# Tuning a minibinder against an actinomycete polyketide cyclase

The starting design is an 82-residue helical minibinder that rests its third helix, and part of its second, on a leucine-rich patch of a polyketide cyclase from Actinomycetes.

Target sequence: MTRLTVSVQQRLAAPVEDIWAVIDDTARYAEWVDGVLEVTAHHGTATVGETYSEHNRTLGPLTTRSVWTVGTIEPHSLRVDSGTGFAPLHDMVNTFRFEPLGTAATLMTYRVDCRVGLGPLGRLLAPVLRSSLTGQFHRSMATLEDVVLAERGIDQAGG

Starting binder: SRPLTPEEEAIKAEFDRLARVFERKAEEKFGGSTDPEKRALLRALERNFDDVARAGGRPGVIEDALSNLQFLIVVVDILAAM

Backbone model:
């Protein structure tokens, strides 16, 4: 069975604390995670062991409903969740990692690990999935940066 | 095996509809080809479809079978474009 890892890094022009505040609120994933159409059955700020559900756009016109479990939280540093509901993709693990670049910027890593089903066809599909996910992850991190900066601009303007 | 729930019956109906879509699309894109690579791809697609279809009427696994079939239909398009 083909294993797939996609890991993409991007510099965000925001302090890690401001970025973390957005990602820690799982209900907000639909605002910035490319392919998340809706988040349901969530408990607000993430806690280890909680589950949440997503309605996802996956590949091309396809959508699915997924269930995620929060596995690891290291504040301002690491978030790891495991997911189901993406057949023929199995054993989904999503990782967000953050490294401060001084006080005004952050290096973010967006990573997914999974197994690709469909037997031999999975090997042919893996490069397509890698390309698609790489683009999705870059767009997601760019949107996250935009969300964070917009909130900073509103806070500074209002106060 | 137990009878399907109403939700599972709805999933099965959609599976059956998409199975016909798969068959039509695979024939359209790969049927009639004399190219050995395209014939091999069609056989691989058909084997995957047979695997998916075995689960497509079963309680408890029909939802995954639908997802697999949806993916397989997209794979037909990807392979045809290569």
């Amino acid at each position: 069975m083909t294993r797939l890892t996609v890991s993409v890094q991007q510099r965000l022009a925001a302090p890690v604390e401001d970025i973390w505040a957005v990602i820690d609120d799982t209900a907000r994933y639909a605002e910035w995670v490319d392919g998340v159409l809706e988040v349901t059955a969530h408990h607000g700020t993430a806690t280890v062991g909680e589950t949440y559900s997503e309605h996802n756009r996956t590949l091309g016109p396809l959508t699915t409903r997924s269930v995620w479990t929060v596995g690891t939280i290291e504040p301002h540093s690491l978030r790891v969740d495991s997911g189901t509901g993406f057949a023929p993709l199995h054993d989904m693990v999503n990782t967000f990692r953050f490294e401060p670049l001084g006080t005004a910027a952050t290096l973010m890593t967006y990573r997914v690990d999974c197994r690709v089903g469909l037997g031999p066809l999975g090997r042919l599909l893996a490069p397509v999935l890698r390309s698609s996910l790489t683009g999705q992850f870059h767009r997601s991190m760019a949107t996250l940066e935009d969300v964070v900066l917009a909130e900073r601009g509103i806070d500074q303007a209002g106060g | 095996s137990r009878p399907l729930t109403p939700e599972e019956e709805a999933i099965k109906a959609e599976f059956d509809r998409l199975a016909r879509v798969f068959e039509r699309k695979a024939e359209e894109k790969f049927g009639g080809s004399t190219d050995p690579e395209k014939r091999a791809l069609l056989r691989a697609l058909e084997r995957n479809f047979d695997d998916v279809a075995r689960a497509g009427g079963r309680p408890g696994v029909i939802e995954d079978a639908l997802s697999n079939l949806q993916f397989l239909i997209v794979v037909v398009d990807i392979l045809a474009a290569m």

On binder helix 3, Phe71 sits among target Leu59, Leu62, Pro88 and Leu125, while Ser67 hydrogen-bonds to the backbone of target Ala87. From binder helix 2, Ala44 and Asn48 meet Leu121 on a target helix. All structures and effects on binding here are computed estimates, presumably reasonable but not measured.

Each variant is compared with the best design so far, called the parent sequence. Replacements come in pairs, so their individual roles can only be inferred.

## 1. A44L and E46Q

What do A44L and E46Q do on helix 2?

They give a better predicted binder and are carried forward. Binder Leu44 keeps alanine's contact with target Leu121 and also reaches Pro120, although binder Ile78 loses target Val128. Position 46 has no steady contact either way, so leucine's larger nonpolar surface is the likelier contributor.

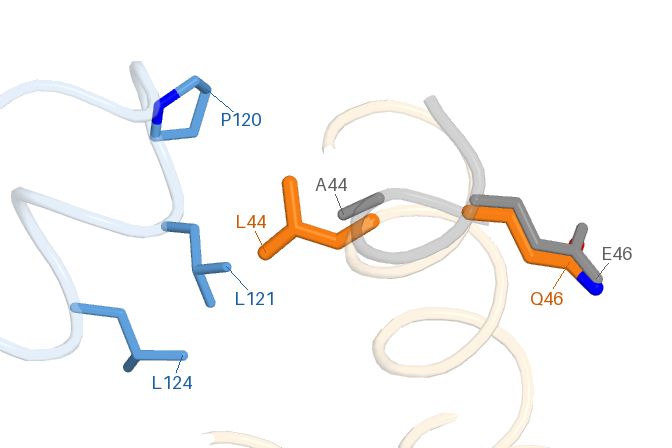
A44L and E46Q are shown with target Pro120, Leu121 and Leu124, with old side chains gray, new ones orange and target residues blue. Here and below, any dashes link polar atoms that lie close in one sampled model; a bond that most other predictions lack is treated as absent in the text.

## 2. D64M and F71L

How does helix 3 respond to D64M and F71L?

The modelled interaction gets much weaker, and the binder cannot be placed reliably. In the parent sequence, Asp64 touches target Ala87, and Phe71 spans target Leu59, Pro88, Leu118, Leu125 and Leu129. Leucine may be too small to fill that space.

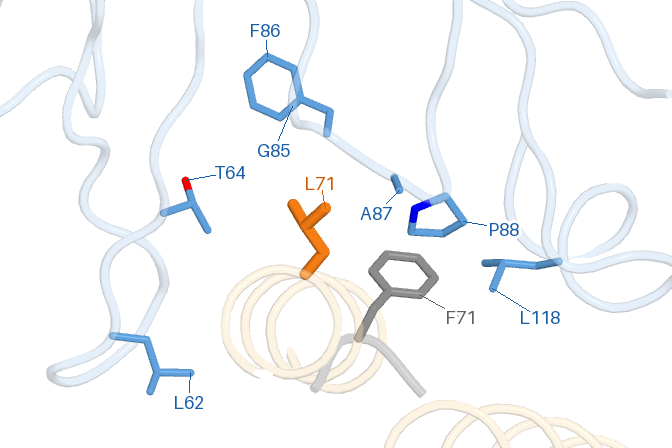
F71L is shown near target Leu62, Ala87, Pro88 and Leu118.

## 3. Q70V and L79F

What about Q70V and L79F on the same helix?

This is a far poorer predicted binder, with no dependable docking position. Binder Gln70 normally lies against target Leu62, and Leu79 against target Leu124. Valine is shorter and less suited to helices, while phenylalanine might crowd its neighbor.

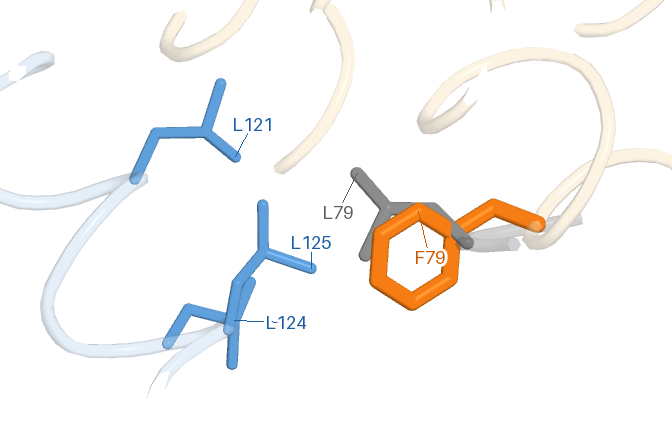
L79F is overlaid on the parent pose beside target Leu121, Leu124 and Leu125.

## 4. E37R and F71Y

What follows from E37R on helix 2 and F71Y on helix 3?

The pair is expected to enhance affinity greatly and joins the parent sequence. Binder Tyr71 keeps the ring's contacts with target Leu59, Pro88, Leu125 and Leu129 but leaves Leu118. The binder shifts, bringing its Glu14 against target Pro61 and Leu62. Position 37 makes no lasting contact, so the added hydroxyl, which lets the ring hydrogen-bond as well as pack, seems the more probable cause.

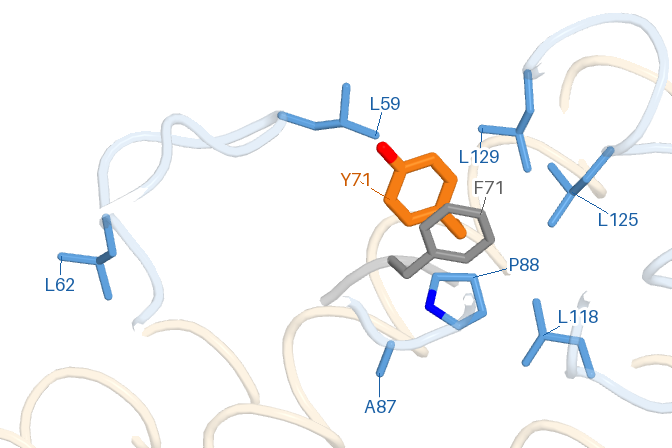
F71Y appears among target Leu59, Pro88, Leu125 and Leu129.

## 5. A10G and L66S

Do A10G on helix 1 and L66S on helix 3 matter?

Yes, the modelled interaction gets weaker. Both original side chains graze target Leu62, and neither replacement holds a contact. Glycine and serine also favor helices less, which could loosen the binder's fold.

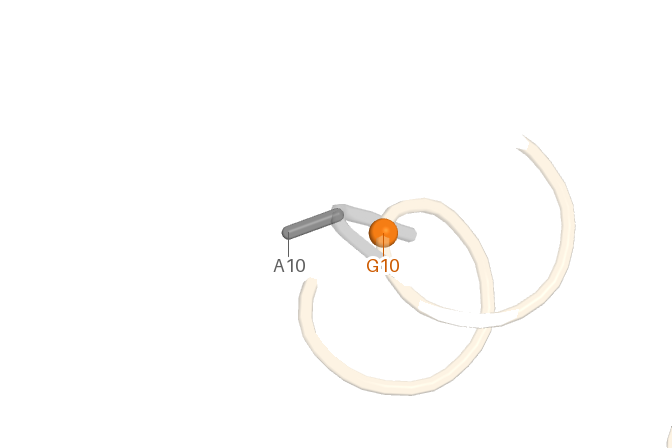
A10G is shown with the parent laid onto the new pose and no target residue near enough to draw.

## 6. E14V and L44Y

How does the design fare with E14V on helix 1 and L44Y on helix 2?

It becomes a much poorer predicted binder whose placement is uncertain. Binder Glu14 otherwise meets target Pro61 and Leu62, and Leu44 meets target Pro120 and Leu121. Valine may lack the reach for the first site, or tyrosine may be too bulky for the second.

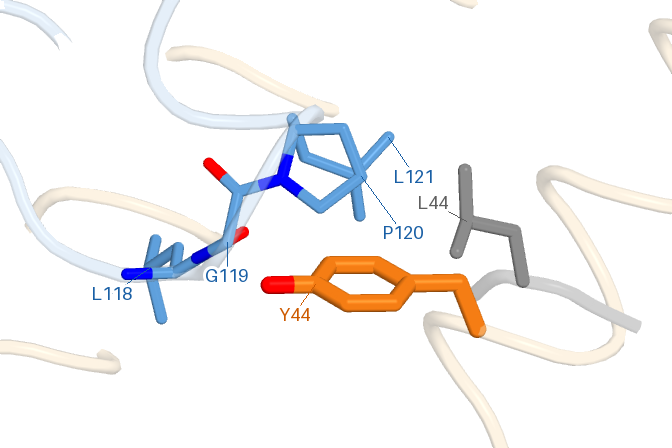
L44Y is overlaid on the parent pose near target Leu118, Pro120 and Leu121.

## 7. L72P and I78Y

What happens when helix 3 carries L72P and I78Y?

Predicted affinity drops sharply, and no credible pose emerges. In the parent sequence, Leu72 only brushes target Leu118 and Leu121, while Ile78 rests on target Leu124. Proline lacks a backbone amide hydrogen and plausibly distorts the main binding helix.

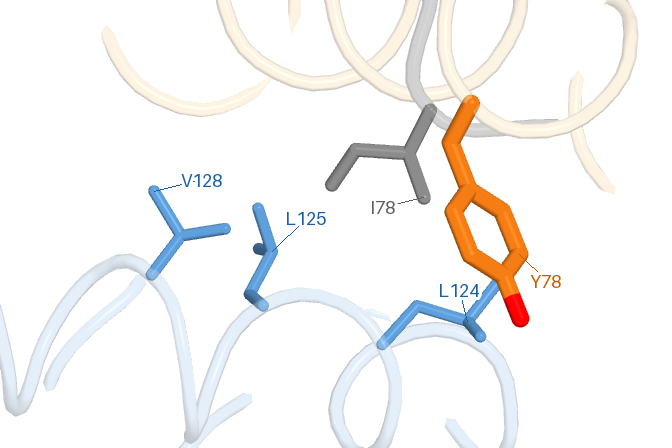
I78Y is overlaid on the parent pose beside target Leu124, Leu125 and Val128.

## 8. V52G and S67M

What is the effect of V52G on helix 2 with S67M on helix 3?

The modelled interaction gets far weaker. Binder Gly52 loses valine's light touch on target Leu118. Binder Met67 still meets target Ala87, but lacks the hydroxyl that lets serine bond to a loop backbone. That loss, or a less stable helix 2, could be responsible.

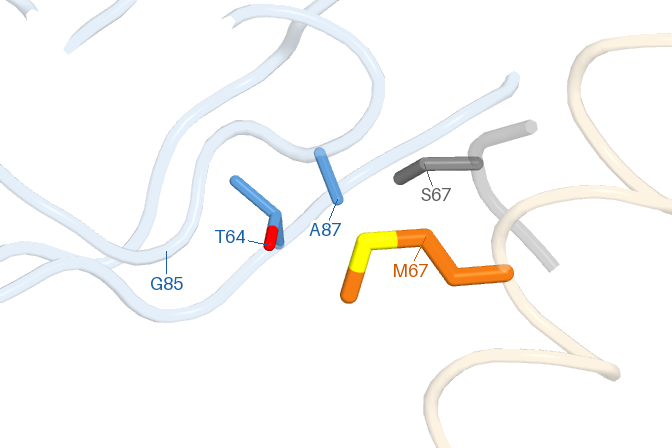
S67M is shown with target Thr64, Gly85 and Ala87.

## 9. E14P and Y71W

Where do E14P and Y71W lead?

They yield a much poorer predicted binder. Binder Pro14 keeps target Leu62 but loses Pro61, while Trp71 touches the same target residues as tyrosine. The contacts explain little here; proline may strain helix 1, or the larger ring may fit less comfortably.

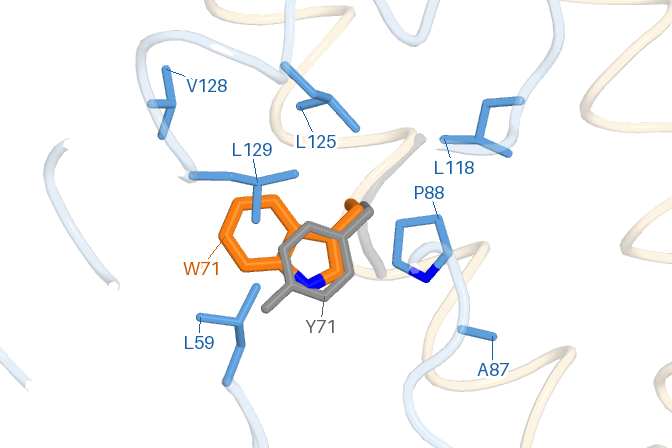
Y71W appears among target Leu59, Pro88, Leu125 and Leu129.

## 10. A40D and E63F

What if A40D adds a charge to helix 2 and E63F removes one from helix 3?

This is expected to reduce affinity greatly. Binder Glu63 forms a salt bridge with target Arg65, which phenylalanine only skims. Binder Asp40, unlike alanine, meets target Leu121, putting a carboxylate against a nonpolar surface. Both changes look unfavorable.

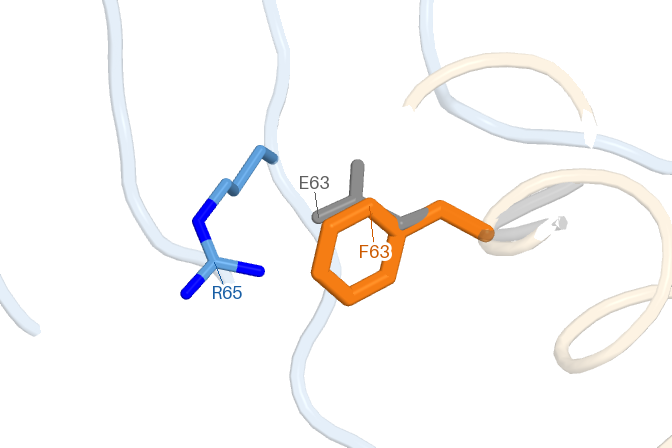
E63F is shown beside target Arg65.

## 11. L66M and Y71I

How do L66M and Y71I compare with the parent sequence?

The modelled interaction is much weaker. Binder Met66 loses leucine's faint contact with target Leu62. Binder Ile71 trades target Leu59, Leu125 and Leu129 for Ala87 and Leu118 as the pose moves. A short, branched side chain apparently cannot bridge the patch as a ring does.

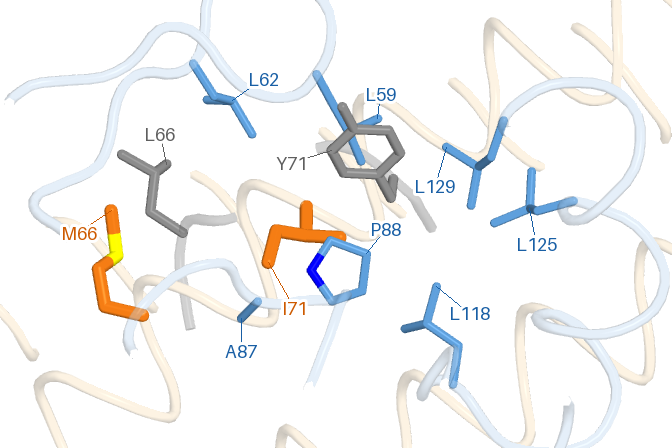
Y71I and L66M are shown with target Leu59, Leu62, Pro88 and Leu118.

## 12. Y71F and I78A

What comes of Y71F together with I78A?

The result is a far poorer predicted binder. Binder Phe71 retains target Pro88 and Leu129 but loses Leu59 and Leu125. Binder Ala78 gives up target Leu124 and scarcely reaches Val128. Thinner packing at either position could account for the decline.

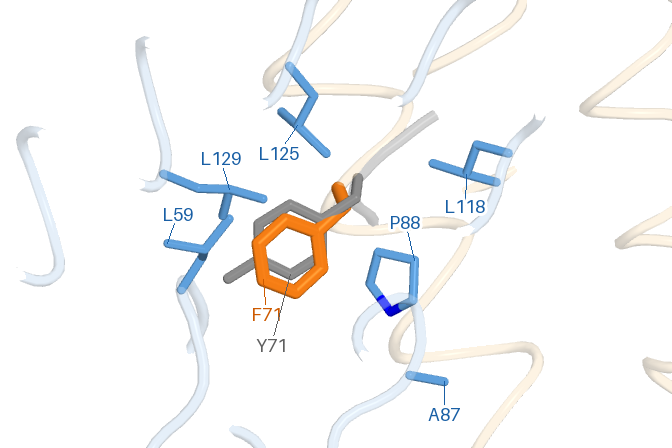
Y71F appears among target Leu59, Pro88, Leu125 and Leu129.

## 13. V74I and V75M

What do V74I and V75M change on helix 3?

The modelled interaction gets stronger, and both enter the parent sequence. Binder position 74 switches from target Leu125 to Leu59, while Met75 adds target Leu124 to valine's Leu121 and Leu125. The larger side chains probably fill the leucine patch better. Binder Glu14 loses its contacts, but Gln70 gains hydrogen bonds to target Thr58 and the Leu62 backbone.

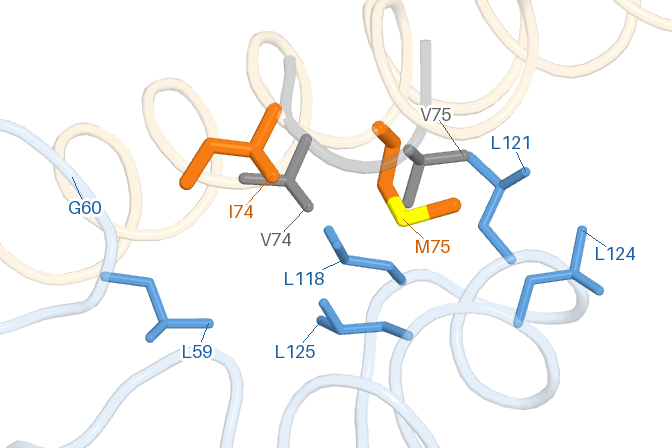
V74I and V75M are shown with target Leu59, Leu121, Leu124 and Leu125.

## 14. Q70R and Y71F

How do the neighboring replacements Q70R and Y71F behave?

They are expected to reduce affinity substantially. Binder Arg70 still touches target Leu62 but loses glutamine's hydrogen bonds. Binder Phe71 loses tyrosine's bond to the target Leu59 backbone, along with packing against target Thr58 and Leu125. This suggests the target loop needs well-placed polar partners.

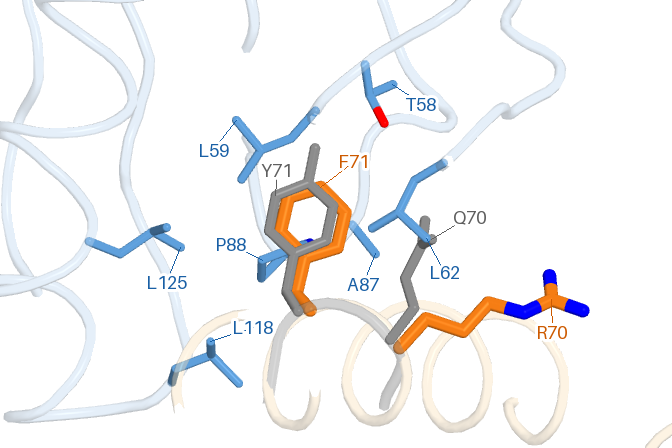
Q70R and Y71F are shown with target Thr58, Leu59, Leu62 and Pro88.

## 15. E63A and I78M

What about E63A and I78M, toward opposite ends of helix 3?

They make a poorer predicted binder. Binder Met78 meets target Val128 just as isoleucine now does, whereas Ala63 loses the salt bridge to target Arg65. The missing charge pair is the simplest explanation.

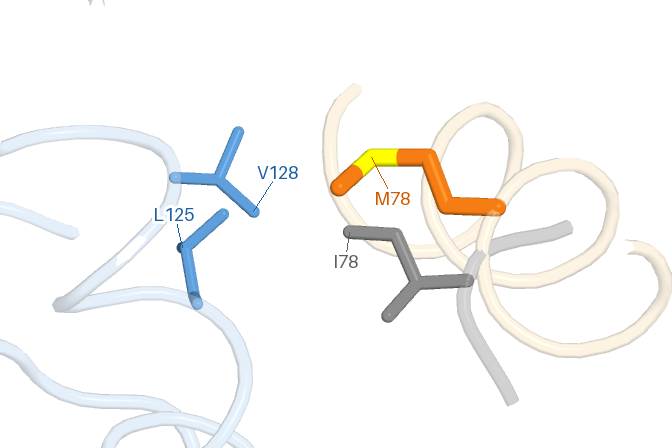
I78M is shown beside target Leu125 and Val128.

## 16. D64I and Q70F

What happens when D64I and Q70F make helix 3 more hydrophobic?

The modelled interaction gets far weaker. Binder position 64 stays against target Ala87. Binder Phe70 lies against target Leu59, Pro61 and Leu62 without glutamine's hydrogen bonds, and binder Tyr71 loses its backbone bond too. Nonpolar contact seems a poor substitute here.

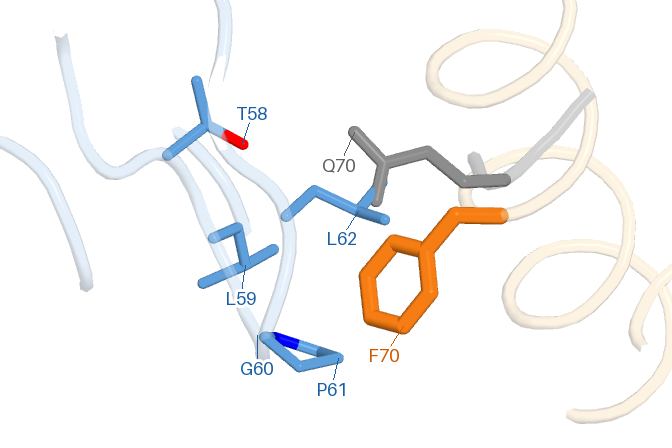
Q70F is shown along the target loop from Thr58 to Leu62.

## 17. L44Y and D64M

How do L44Y and D64M act together?

They produce a much poorer predicted binder with no trustworthy pose. In the parent sequence, Leu44 covers target Pro120 and Leu121, and Asp64 meets target Ala87. Each replacement also appears in an earlier unfavorable pair, so added bulk at either site is suspect.

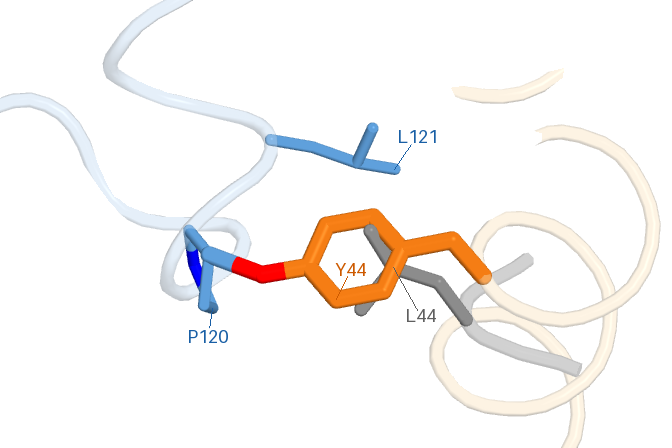
L44Y is shown beside target Pro120 and Leu121.

## What this target wants

The best design is variant 13, a far better predicted binder than the start, with a confidently modelled interface. It carries E37R, A44L, E46Q, F71Y, V74I and V75M.

Final binder: SRPLTPEEEAIKAEFDRLARVFERKAEEKFGGSTDPRKRALLRLLQRNFDDVARAGGRPGVIEDALSNLQYLIIMVDILAAM

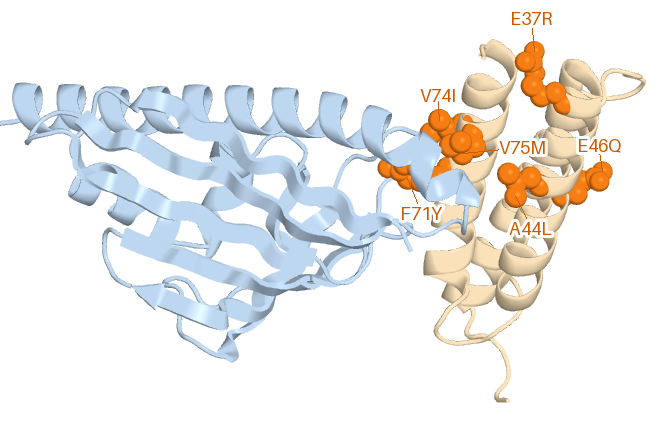
The final complex shows the target in pale blue and the binder in pale orange, with side chains that differ from the start as orange spheres.

The predictions favor a binder centered on helix 3, with tyrosine at position 71 to pack between the target's loops and helix and bond to the backbone of target Leu59. Around it they favor medium-sized nonpolar side chains: binder Leu44, Ile74, Met75 and Ile78 together cover target Leu59, Pro120, Leu121, Leu124, Leu125 and Val128.

They also favor polar anchors. Binder Gln70 bonds to target Thr58 and Leu62, binder Ser67 and Asn48 bond to the backbones of target Ala87 and Leu118, and binder Glu7 and Glu63 pair with target Arg65.

With the caution that every replacement has a partner, the predictions argue against proline or glycine in the binder's helices, tyrosine at 44, large nonpolar residues at 64, and giving up the charge at 63 or the hydrogen-bonding groups at 67, 70 and 71.